# Changing a nanobody against holo-[acyl-carrier-protein] synthase

The target is a holo-[acyl-carrier-protein] synthase from the Terrabacteria group: MIKGIGIDICQISRMSLDLYKKILTHEEILLYNDLKHEQRKKEFLAGRFSAKEAIYKALSALEKDIYMQDIVILYDDKNKPYVSKPIYKDKHIWISISHEKEYAIAQAIVESIEK

The starting binder is a 121-residue nanobody: QVQLQESGGGLVQAGGSLRLSCAASGRSFSDHAVGWYRQAPGKERELVATISADLDTDYADSVRGRFTIARDNAKNTVYLQMNSLNPEDTAVYYCNAVESNYATLRFKRYWGQGTQVTVSS

Folding the sequences together gives this model.
């Protein structure tokens, strides 16, 4: 059963590189630090910002106090983004992130887990 | 591909110091971000320090002020200087190199085999 849905869109050009420590966790900073170009850094930050905003919106009826630093988004073996933290026993957070030249967009779906 | 080899681990008394090395072979990783992770028995692997190609560093709160990450690109090596060690620092330490694909924003990660650090009280 789907318990929540969130979507967020972010204009990449508005992303300031000064925000990376507010948006990214240490694990994500490792990935960010491999990006050479300012534009790619902004795309990464915009993608993370929009994804974490989408997750917040999808969780809003279920979880009141979740912040950017509570969320870790890494890449799985197929190089798809996934939520590494938080992990719940009773639900799963699905995400998708896309961007093109001007915008990053992310969607989050919270699904109940039956055991 | 990049092959990573950690060295410099061993047994040290509490309050002591060790310097770990992560040497790369196969090709240079001087243009890539590198992180040091550790995994204690029964615990999840955790990131302790990162360094970018531009020498920007980041540290976990548990090691900030005690550990220093540095790189020597002429030797294709990244170091972790660990000072004021305590028994809670006992773990296998791994280095991890990141390779990004700028066209797709995809990341490839390369791991070493690890080096054991044991801190006795």
């Amino acid at each position: 059963m789907i318990k929540g849905i969130g979507i967020d869109i972010c204009q990449i050009s508005r992303m300031s590189l000064d925000l990376y420590k507010k948006i990214l966790t240490h694990e994500e900073i490792l990935l960010y630090n491999d990006l050479k170009h300012e534009q790619r850094k902004k795309e990464f930050l915009a993608g993370r910002f929009s994804a974490k905003e989408a997750i917040y919106k999808a969780l809003s009826a279920l979880e009141k106090d979740i912040y950017m630093q509570d969320i870790v988004i890494l890449y799985d073996d197929k190089n798809k983004p996934y939520v590494s933290k938080p992990i719940y026993k009773d639900k799963h957070i699905w995400i998708s992130i896309s961007h093109e030249k001007e915008y990053a967009i992310a969607q989050a779906i919270v699904e109940s887990i039956e055991k | 591909q990049v092959q990573l080899q950690e060295s410099g681990g061993g047994l040290v008394q509490a309050g002591g110091s060790l310097r770990l090395s992560c040497a790369a072979s196969g090709r240079s990783f001087s243009d890539h971000a590198v992180g040091w992770y550790r995994q204690a028995p029964g615990k999840e692997r955790e990131l302790v320090a990162t360094i970018s190609a531009d020498l920007d560093t980041d540290y976990a709160d548990s090691v900030r002020g005690r550990f220093t990450i540095a790189r020597d690109n002429a030797k294709n090596t990244v170091y972790l200087q660990m000072n004021s060690l305590n028994p809670e620092d006992t773990a296998v330490y791994y280095c991890n190199a990141v390779e990004s694909n700028y066209a797709t924003l995809r990341f490839k990660r390369y791991w070493g085999q690890g080096t054991q650090v044991t801190v006795s009280s």

Residues are numbered sequentially along each chain, without an antibody numbering scheme. The site on the target spans a helical stretch from His26 to Asp34, a loop from Leu35 to His37, helical residues Arg40 and Phe44, and strand residues including Tyr75 and Asn79. All structures and binding outcomes here are computed, not measured. Each candidate is built from the best design so far and compared with it.

## Candidate 1

Binder Asp58, in CDR2, hydrogen-bonds to target His26 and rests against it and Ile29. Could p.Asp58Tyr boost binding?

Prediction: No, it likely reduces binding sharply. The model finds no reliable placement for the binder. A bulky ring may fit poorly where the small carboxylate sits.

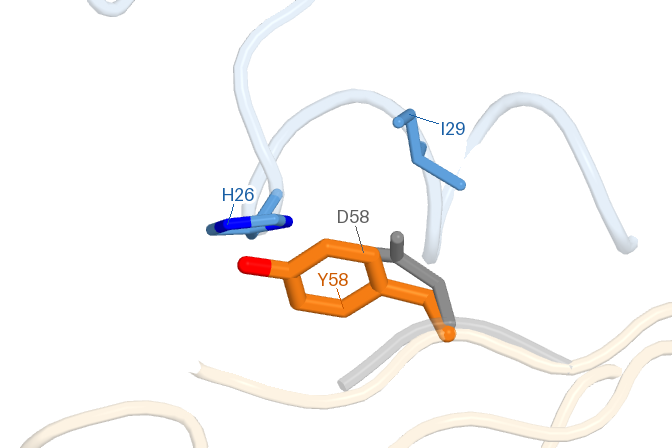
The p.Asp58Tyr change overlaid on the earlier pose near His26 and Ile29, with the old side chain gray, the new orange and target residues blue. Each close-up shows one of several predicted models, with close polar atoms joined by dashes; only those that persist from model to model count as bonds in the text.

## Candidate 2

In CDR3, binder Ser100 hydrogen-bonds to target Asp34. Binder Tyr102 lies along target residues 35 to 37 and hydrogen-bonds to Asp34, Lys36 and Arg40. Is p.Ser100Asp/p.Tyr102His a weaker or stronger partner?

Prediction: Much weaker, it appears. No dependable complex emerges. A new carboxylate could repel target Asp34, though either change may be responsible.

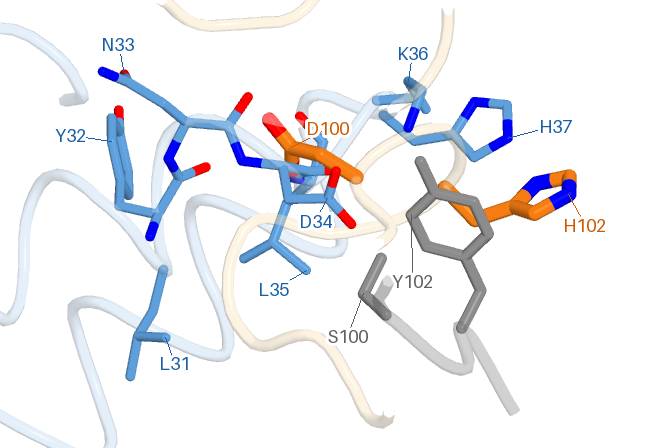
The p.Ser100Asp/p.Tyr102His changes overlaid on the earlier pose along target residues Leu31 to His37.

## Candidate 3

Binder Thr50, in CDR2, touches target Leu30, while binder Tyr102 follows the target's loop. After p.Thr50Tyr/p.Tyr102Gln, how well does the nanobody bind?

Prediction: Probably far less well. Its position becomes uncertain. Tyrosine may crowd target Leu30, but the effect of the glutamine cannot be separated out.

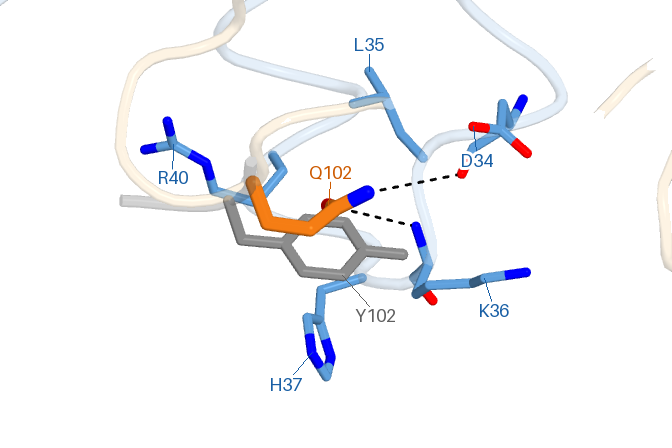
The p.Tyr102Gln change beside target residues Asp34 to His37 and Arg40.

## Candidate 4

Binder His32, in CDR1, hydrogen-bonds to target Asp34, and binder Ala103, in CDR3, grazes target Arg40. Does p.His32Arg/p.Ala103Glu do anything to binding?

Prediction: Yes, it is expected to strengthen it, and both changes are carried forward. Arg32 forms a salt bridge with target Asp34, despite the positive target Lys36 nearby. Glu103 makes no lasting contact, and binder Tyr102 loses hold of Lys36. The salt bridge is a plausible source of the gain, although the pair shares the credit.

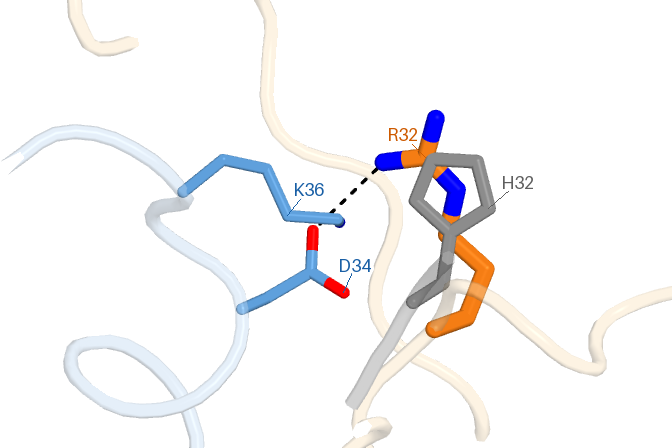
The p.His32Arg change beside target Asp34 and Lys36.

## Candidate 5

Binder Phe107, in CDR3, nestles among target Leu31, Leu35, Phe44 and Tyr75, and its backbone hydrogen-bonds to Asn79. What is the expected outcome of p.Phe107Leu?

Prediction: Probably greatly diminished binding. The model cannot settle on a bound arrangement. Leucine is hydrophobic too, but seems unable to fill this pocket as a broad aromatic ring does.

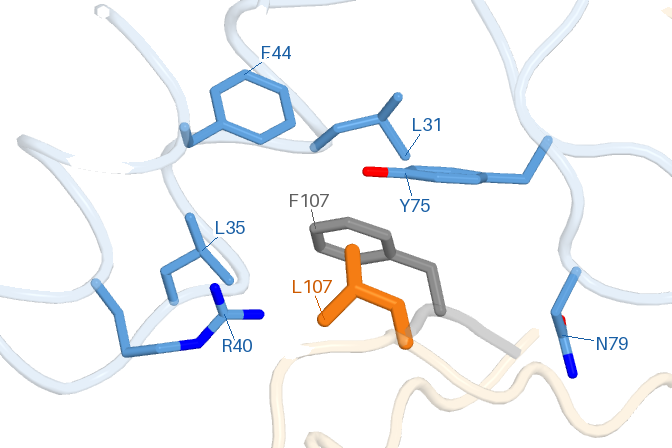
The p.Phe107Leu change among target Leu31, Leu35, Phe44 and Tyr75.

## Candidate 6

Binder Tyr102 now leans on target His37 and Arg40, with a backbone hydrogen bond to the latter. Is p.Tyr102Glu tolerated without loss of affinity?

Prediction: Yes, and modelled affinity even improves, so this becomes the best design so far. Glu102 lies against target Leu35, Lys36 and Arg40, and hydrogen-bonds to the backbone of Lys36 and His37 and to the His37 side chain. Binder Arg106 gains a bond to target Asn79, while binder Tyr59 loses one to target His26. A carboxylate likely suits the backbone amides and positive surroundings of this loop.

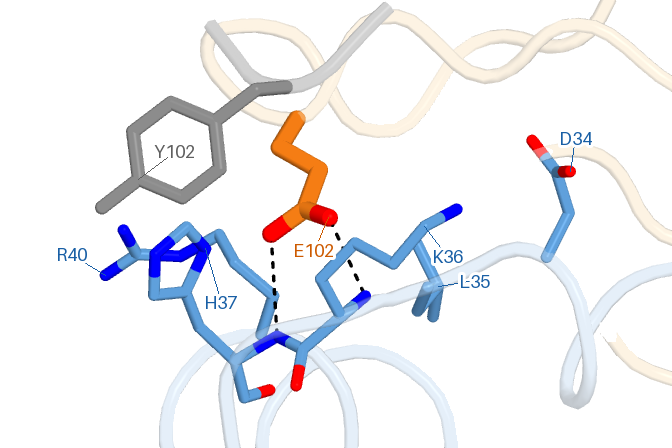
The p.Tyr102Glu change beside target Leu35, Lys36, His37 and Arg40.

## Candidate 7

Binder Ser28, in CDR1, has no persistent target contact, while binder Asp58 meets target His26 and Ile29. Could p.Ser28Thr/p.Asp58Tyr raise affinity?

Prediction: No, it likely lowers it. Thr28 also stays clear of the target, and Tyr58 keeps only packing with His26. Binder framework residues Tyr37 and Leu47 come away from target Leu30, and binder Glu44 loses a salt bridge to target Lys85. The tyrosine is the likelier cause.

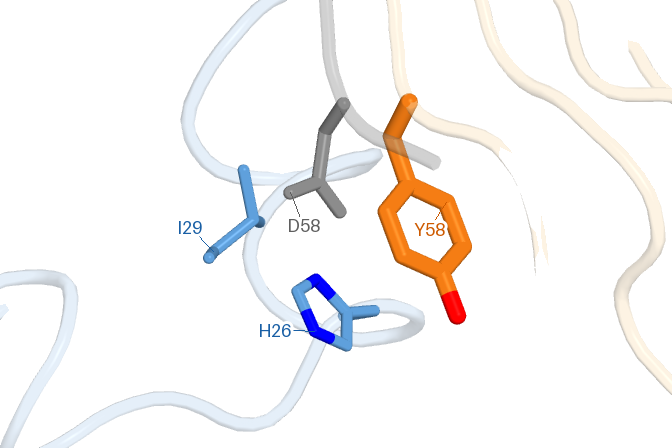
The p.Asp58Tyr change in candidate 7, near target His26 and Ile29.

## Candidate 8

Binder Arg32 pairs with target Asp34, and binder Asp58 bonds to target His26. Is p.Arg32His/p.Asp58Tyr a weaker or stronger partner?

Prediction: Far weaker, it appears. Both new residues hydrogen-bond to the same partners, but the salt bridge and the contact with target Ile29 vanish. Binder Tyr37 and Leu47 also lose contacts with target Glu27 and Leu30, respectively. Two parts of the interface seem to loosen together.

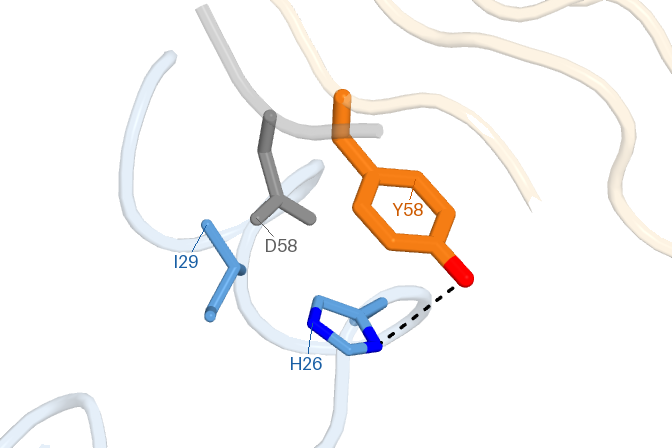
The p.Asp58Tyr change in candidate 8, near target His26 and Ile29.

## Candidate 9

Binder Ser52, in CDR2, touches target Asn33, and binder Ser100 bonds to target Asp34. After p.Ser52Arg/p.Ser100Gln, how well does the nanobody bind?

Prediction: Probably much less well. No convincing binding mode remains. Both side chains grow, and either could be too long to sit against the helix.

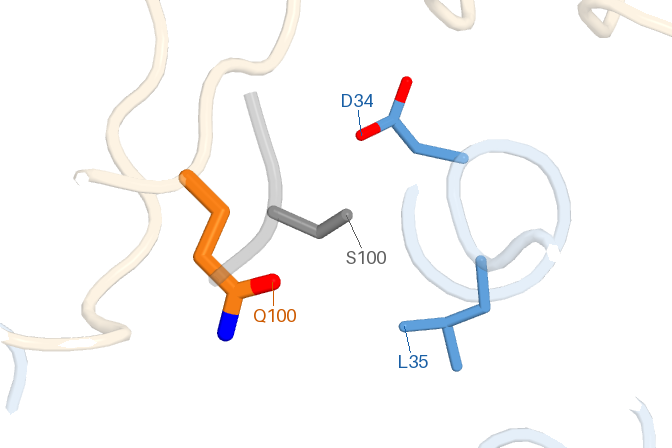
The p.Ser100Gln change overlaid on the earlier pose near target Asp34 and Leu35.

## Candidate 10

Binder Asp58 contacts target His26 and Ile29 in a design that now carries Arg32, Glu102 and Glu103. Does p.Asp58Tyr alone affect binding here?

Prediction: Yes, it weakens computed binding. Tyr58 touches His26 without a hydrogen bond. Binder Leu47 leaves target Leu30, and binder Phe107 loses its bond to target Asn79. Tyrosine thus suffices to explain candidate 7, and the steeper fall in candidate 8 suggests that Arg32 matters.

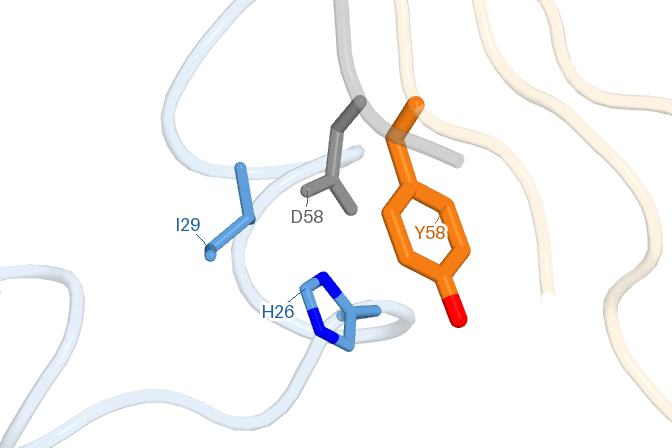
The p.Asp58Tyr change in candidate 10, near target His26 and Ile29.

## Candidate 11

Binder Asp58 bonds to target His26, and binder Glu102 to target Lys36 and His37. What is the expected outcome of p.Asp58Tyr/p.Glu102Leu?

Prediction: Probably severely diminished binding. The binder has no well-defined position. The drop exceeds that for Tyr58 alone, presumably because a leucine side chain cannot hydrogen-bond to the loop.

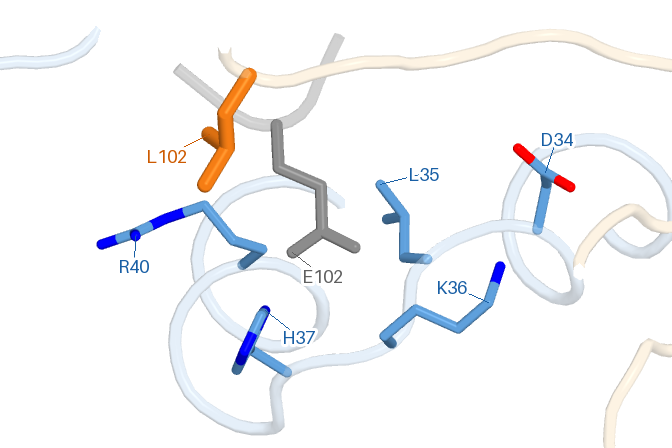
The p.Glu102Leu change overlaid on the earlier pose near target Lys36, His37 and Arg40.

## Candidate 12

Binder Ala33, in CDR1, touches target Asn33 and Asp34. Binder Leu105, in CDR3, contacts target Leu35, Glu43, Phe44 and His99, and its backbone bonds to Tyr75. Is p.Ala33Ser/p.Leu105Gly tolerated?

Prediction: Yes, with modelled affinity about unchanged, though the pair is not kept. Ser33 adds a hydrogen bond to the backbone of target Leu30. Gly105 merely brushes target Asn79, and binder Arg106 loses its bond there. Either gain and loss cancel, or Leu105 matters less than its contacts suggest.

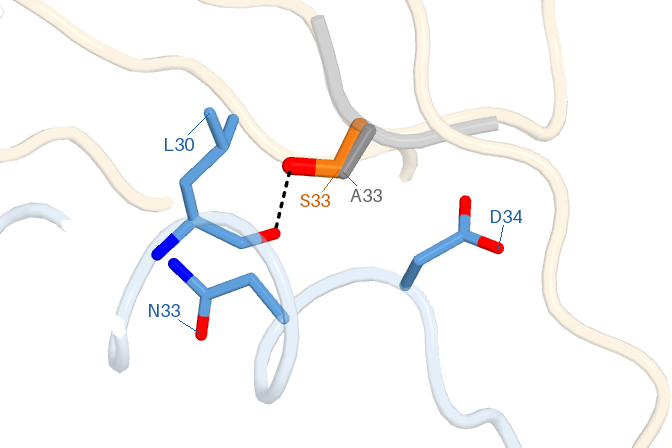
The p.Ala33Ser change beside target Leu30, Asn33 and Asp34.

## Candidate 13

Binder Asp58 sits against target His26 and Ile29. Could p.Asp58Glu boost binding?

Prediction: No, binding likely stays level, and Asp58 is retained. The longer side chain trades its old contacts for a salt bridge with target Lys21. Binder Arg106 gains contact with target Tyr75, while binder Ser52 leaves target Asn33. The exchange appears roughly even.

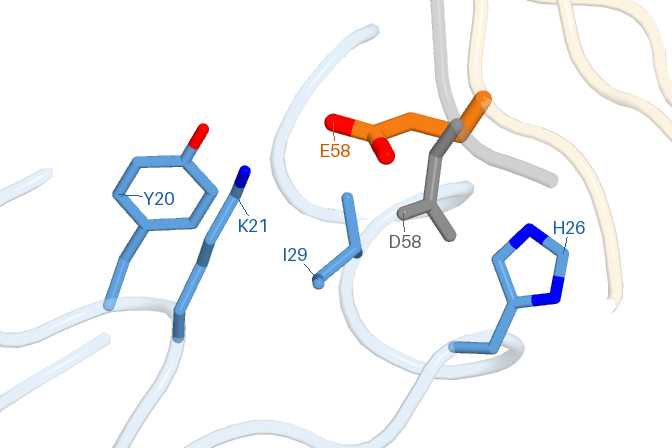
The p.Asp58Glu change near target Lys21, His26 and Ile29.

## Candidate 14

Binder Ser52 meets target Asn33, and binder Glu102 bonds to target Lys36 and His37. Is p.Ser52Asp/p.Glu102Phe a weaker or stronger partner?

Prediction: Much weaker, it appears. The model yields no trustworthy complex. Phenylalanine cannot make glutamate's hydrogen bonds, though the new charge at position 52 may also contribute.

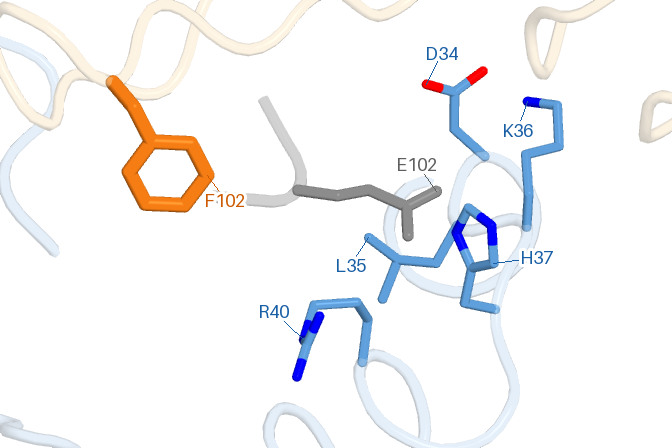
The p.Glu102Phe change overlaid on the earlier pose near target Lys36, His37 and Arg40.

## Candidate 15

Binder Thr50 rests on target Leu30. After p.Thr50Lys, how well does the nanobody bind?

Prediction: Probably far less well. The binder can no longer be placed with confidence. A long, charged side chain likely fits poorly against this leucine, and size may also have mattered for Tyr50 in candidate 3.

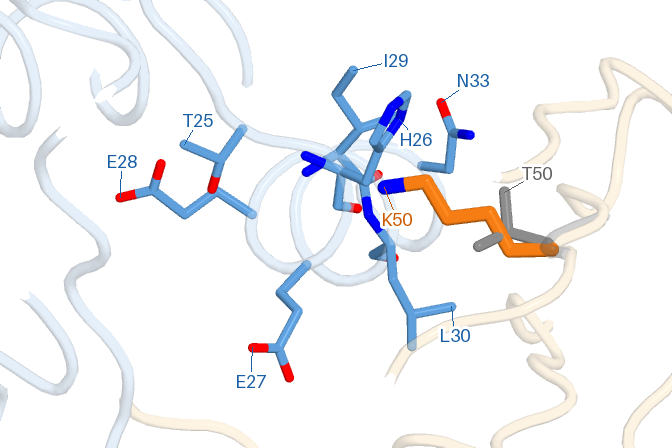
The p.Thr50Lys change overlaid on the earlier pose along target residues Thr25 to Leu30 and Asn33.

## Candidate 16

Binder Ala53, in CDR2, only skims target Lys36. Does p.Ala53Gly do anything to binding?

Prediction: Not really, it is computed to be neutral, and Ala53 stays. Glycine makes no regular contact, so the missing methyl group probably contributed little.

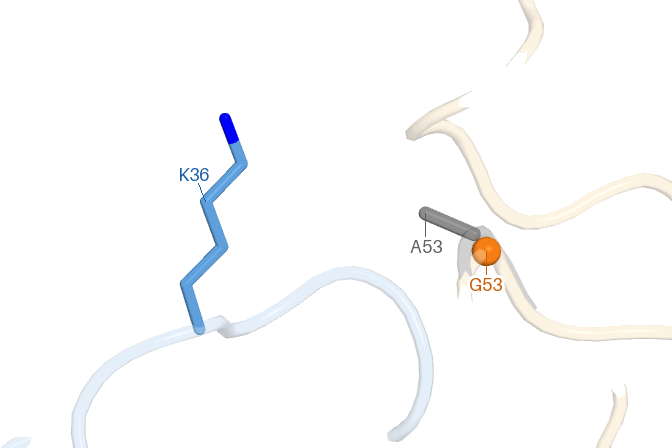
The p.Ala53Gly change near target Lys36.

## Candidate 17

Binder Arg32 forms a salt bridge with target Asp34, close to target Lys36. What is the expected outcome of p.Arg32Lys?

Prediction: Probably diminished binding. Lys32 hardly reaches Asp34. Positive charge alone seems insufficient without arginine's length and broad guanidinium group.

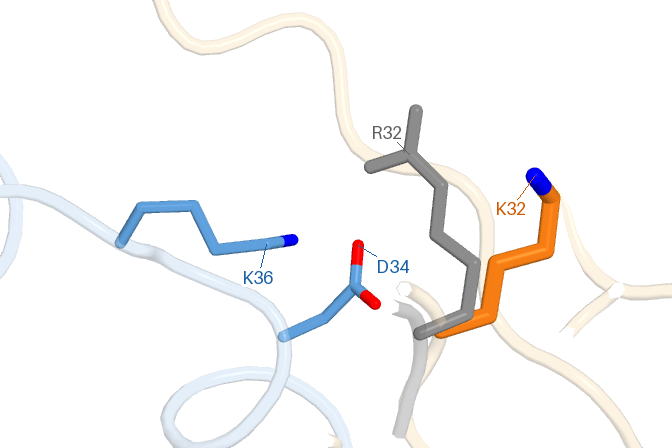
The p.Arg32Lys change beside target Asp34 and Lys36.

## What the predictions favor

The best design overall is candidate 6, carrying p.His32Arg/p.Tyr102Glu/p.Ala103Glu: QVQLQESGGGLVQAGGSLRLSCAASGRSFSDRAVGWYRQAPGKERELVATISADLDTDYADSVRGRFTIARDNAKNTVYLQMNSLNPEDTAVYYCNAVESNEETLRFKRYWGQGTQVTVSS

It is predicted to bind far better than the starting nanobody, with moderate confidence in the modelled interface.

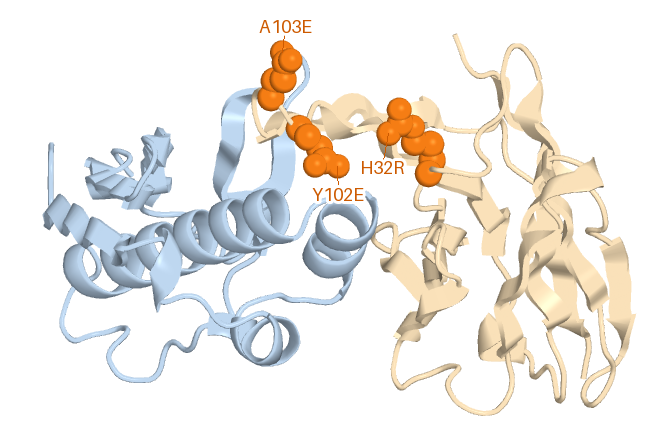
The final complex, with the target pale blue, the binder pale orange and side chains that differ from the start as orange spheres.

The predictions favor arginine at binder position 32 to reach target Asp34, glutamate at 102 to hydrogen-bond with the target's Lys36–His37 loop, and phenylalanine at 107 to fill the hydrophobic pocket around target Leu31 and Phe44. They also favor a compact threonine at binder position 50, against target Leu30, and either acidic residue at 58. Binder Ser52 and Ser100 look worth keeping, though each was only changed in pairs. Binder position 53 appears forgiving, and the separate value of Glu103 and Leu105 is unresolved.

The models argue against lysine at binder positions 32 or 50, tyrosine at 58, a hydrophobic replacement for Glu102, and a smaller leucine in place of Phe107.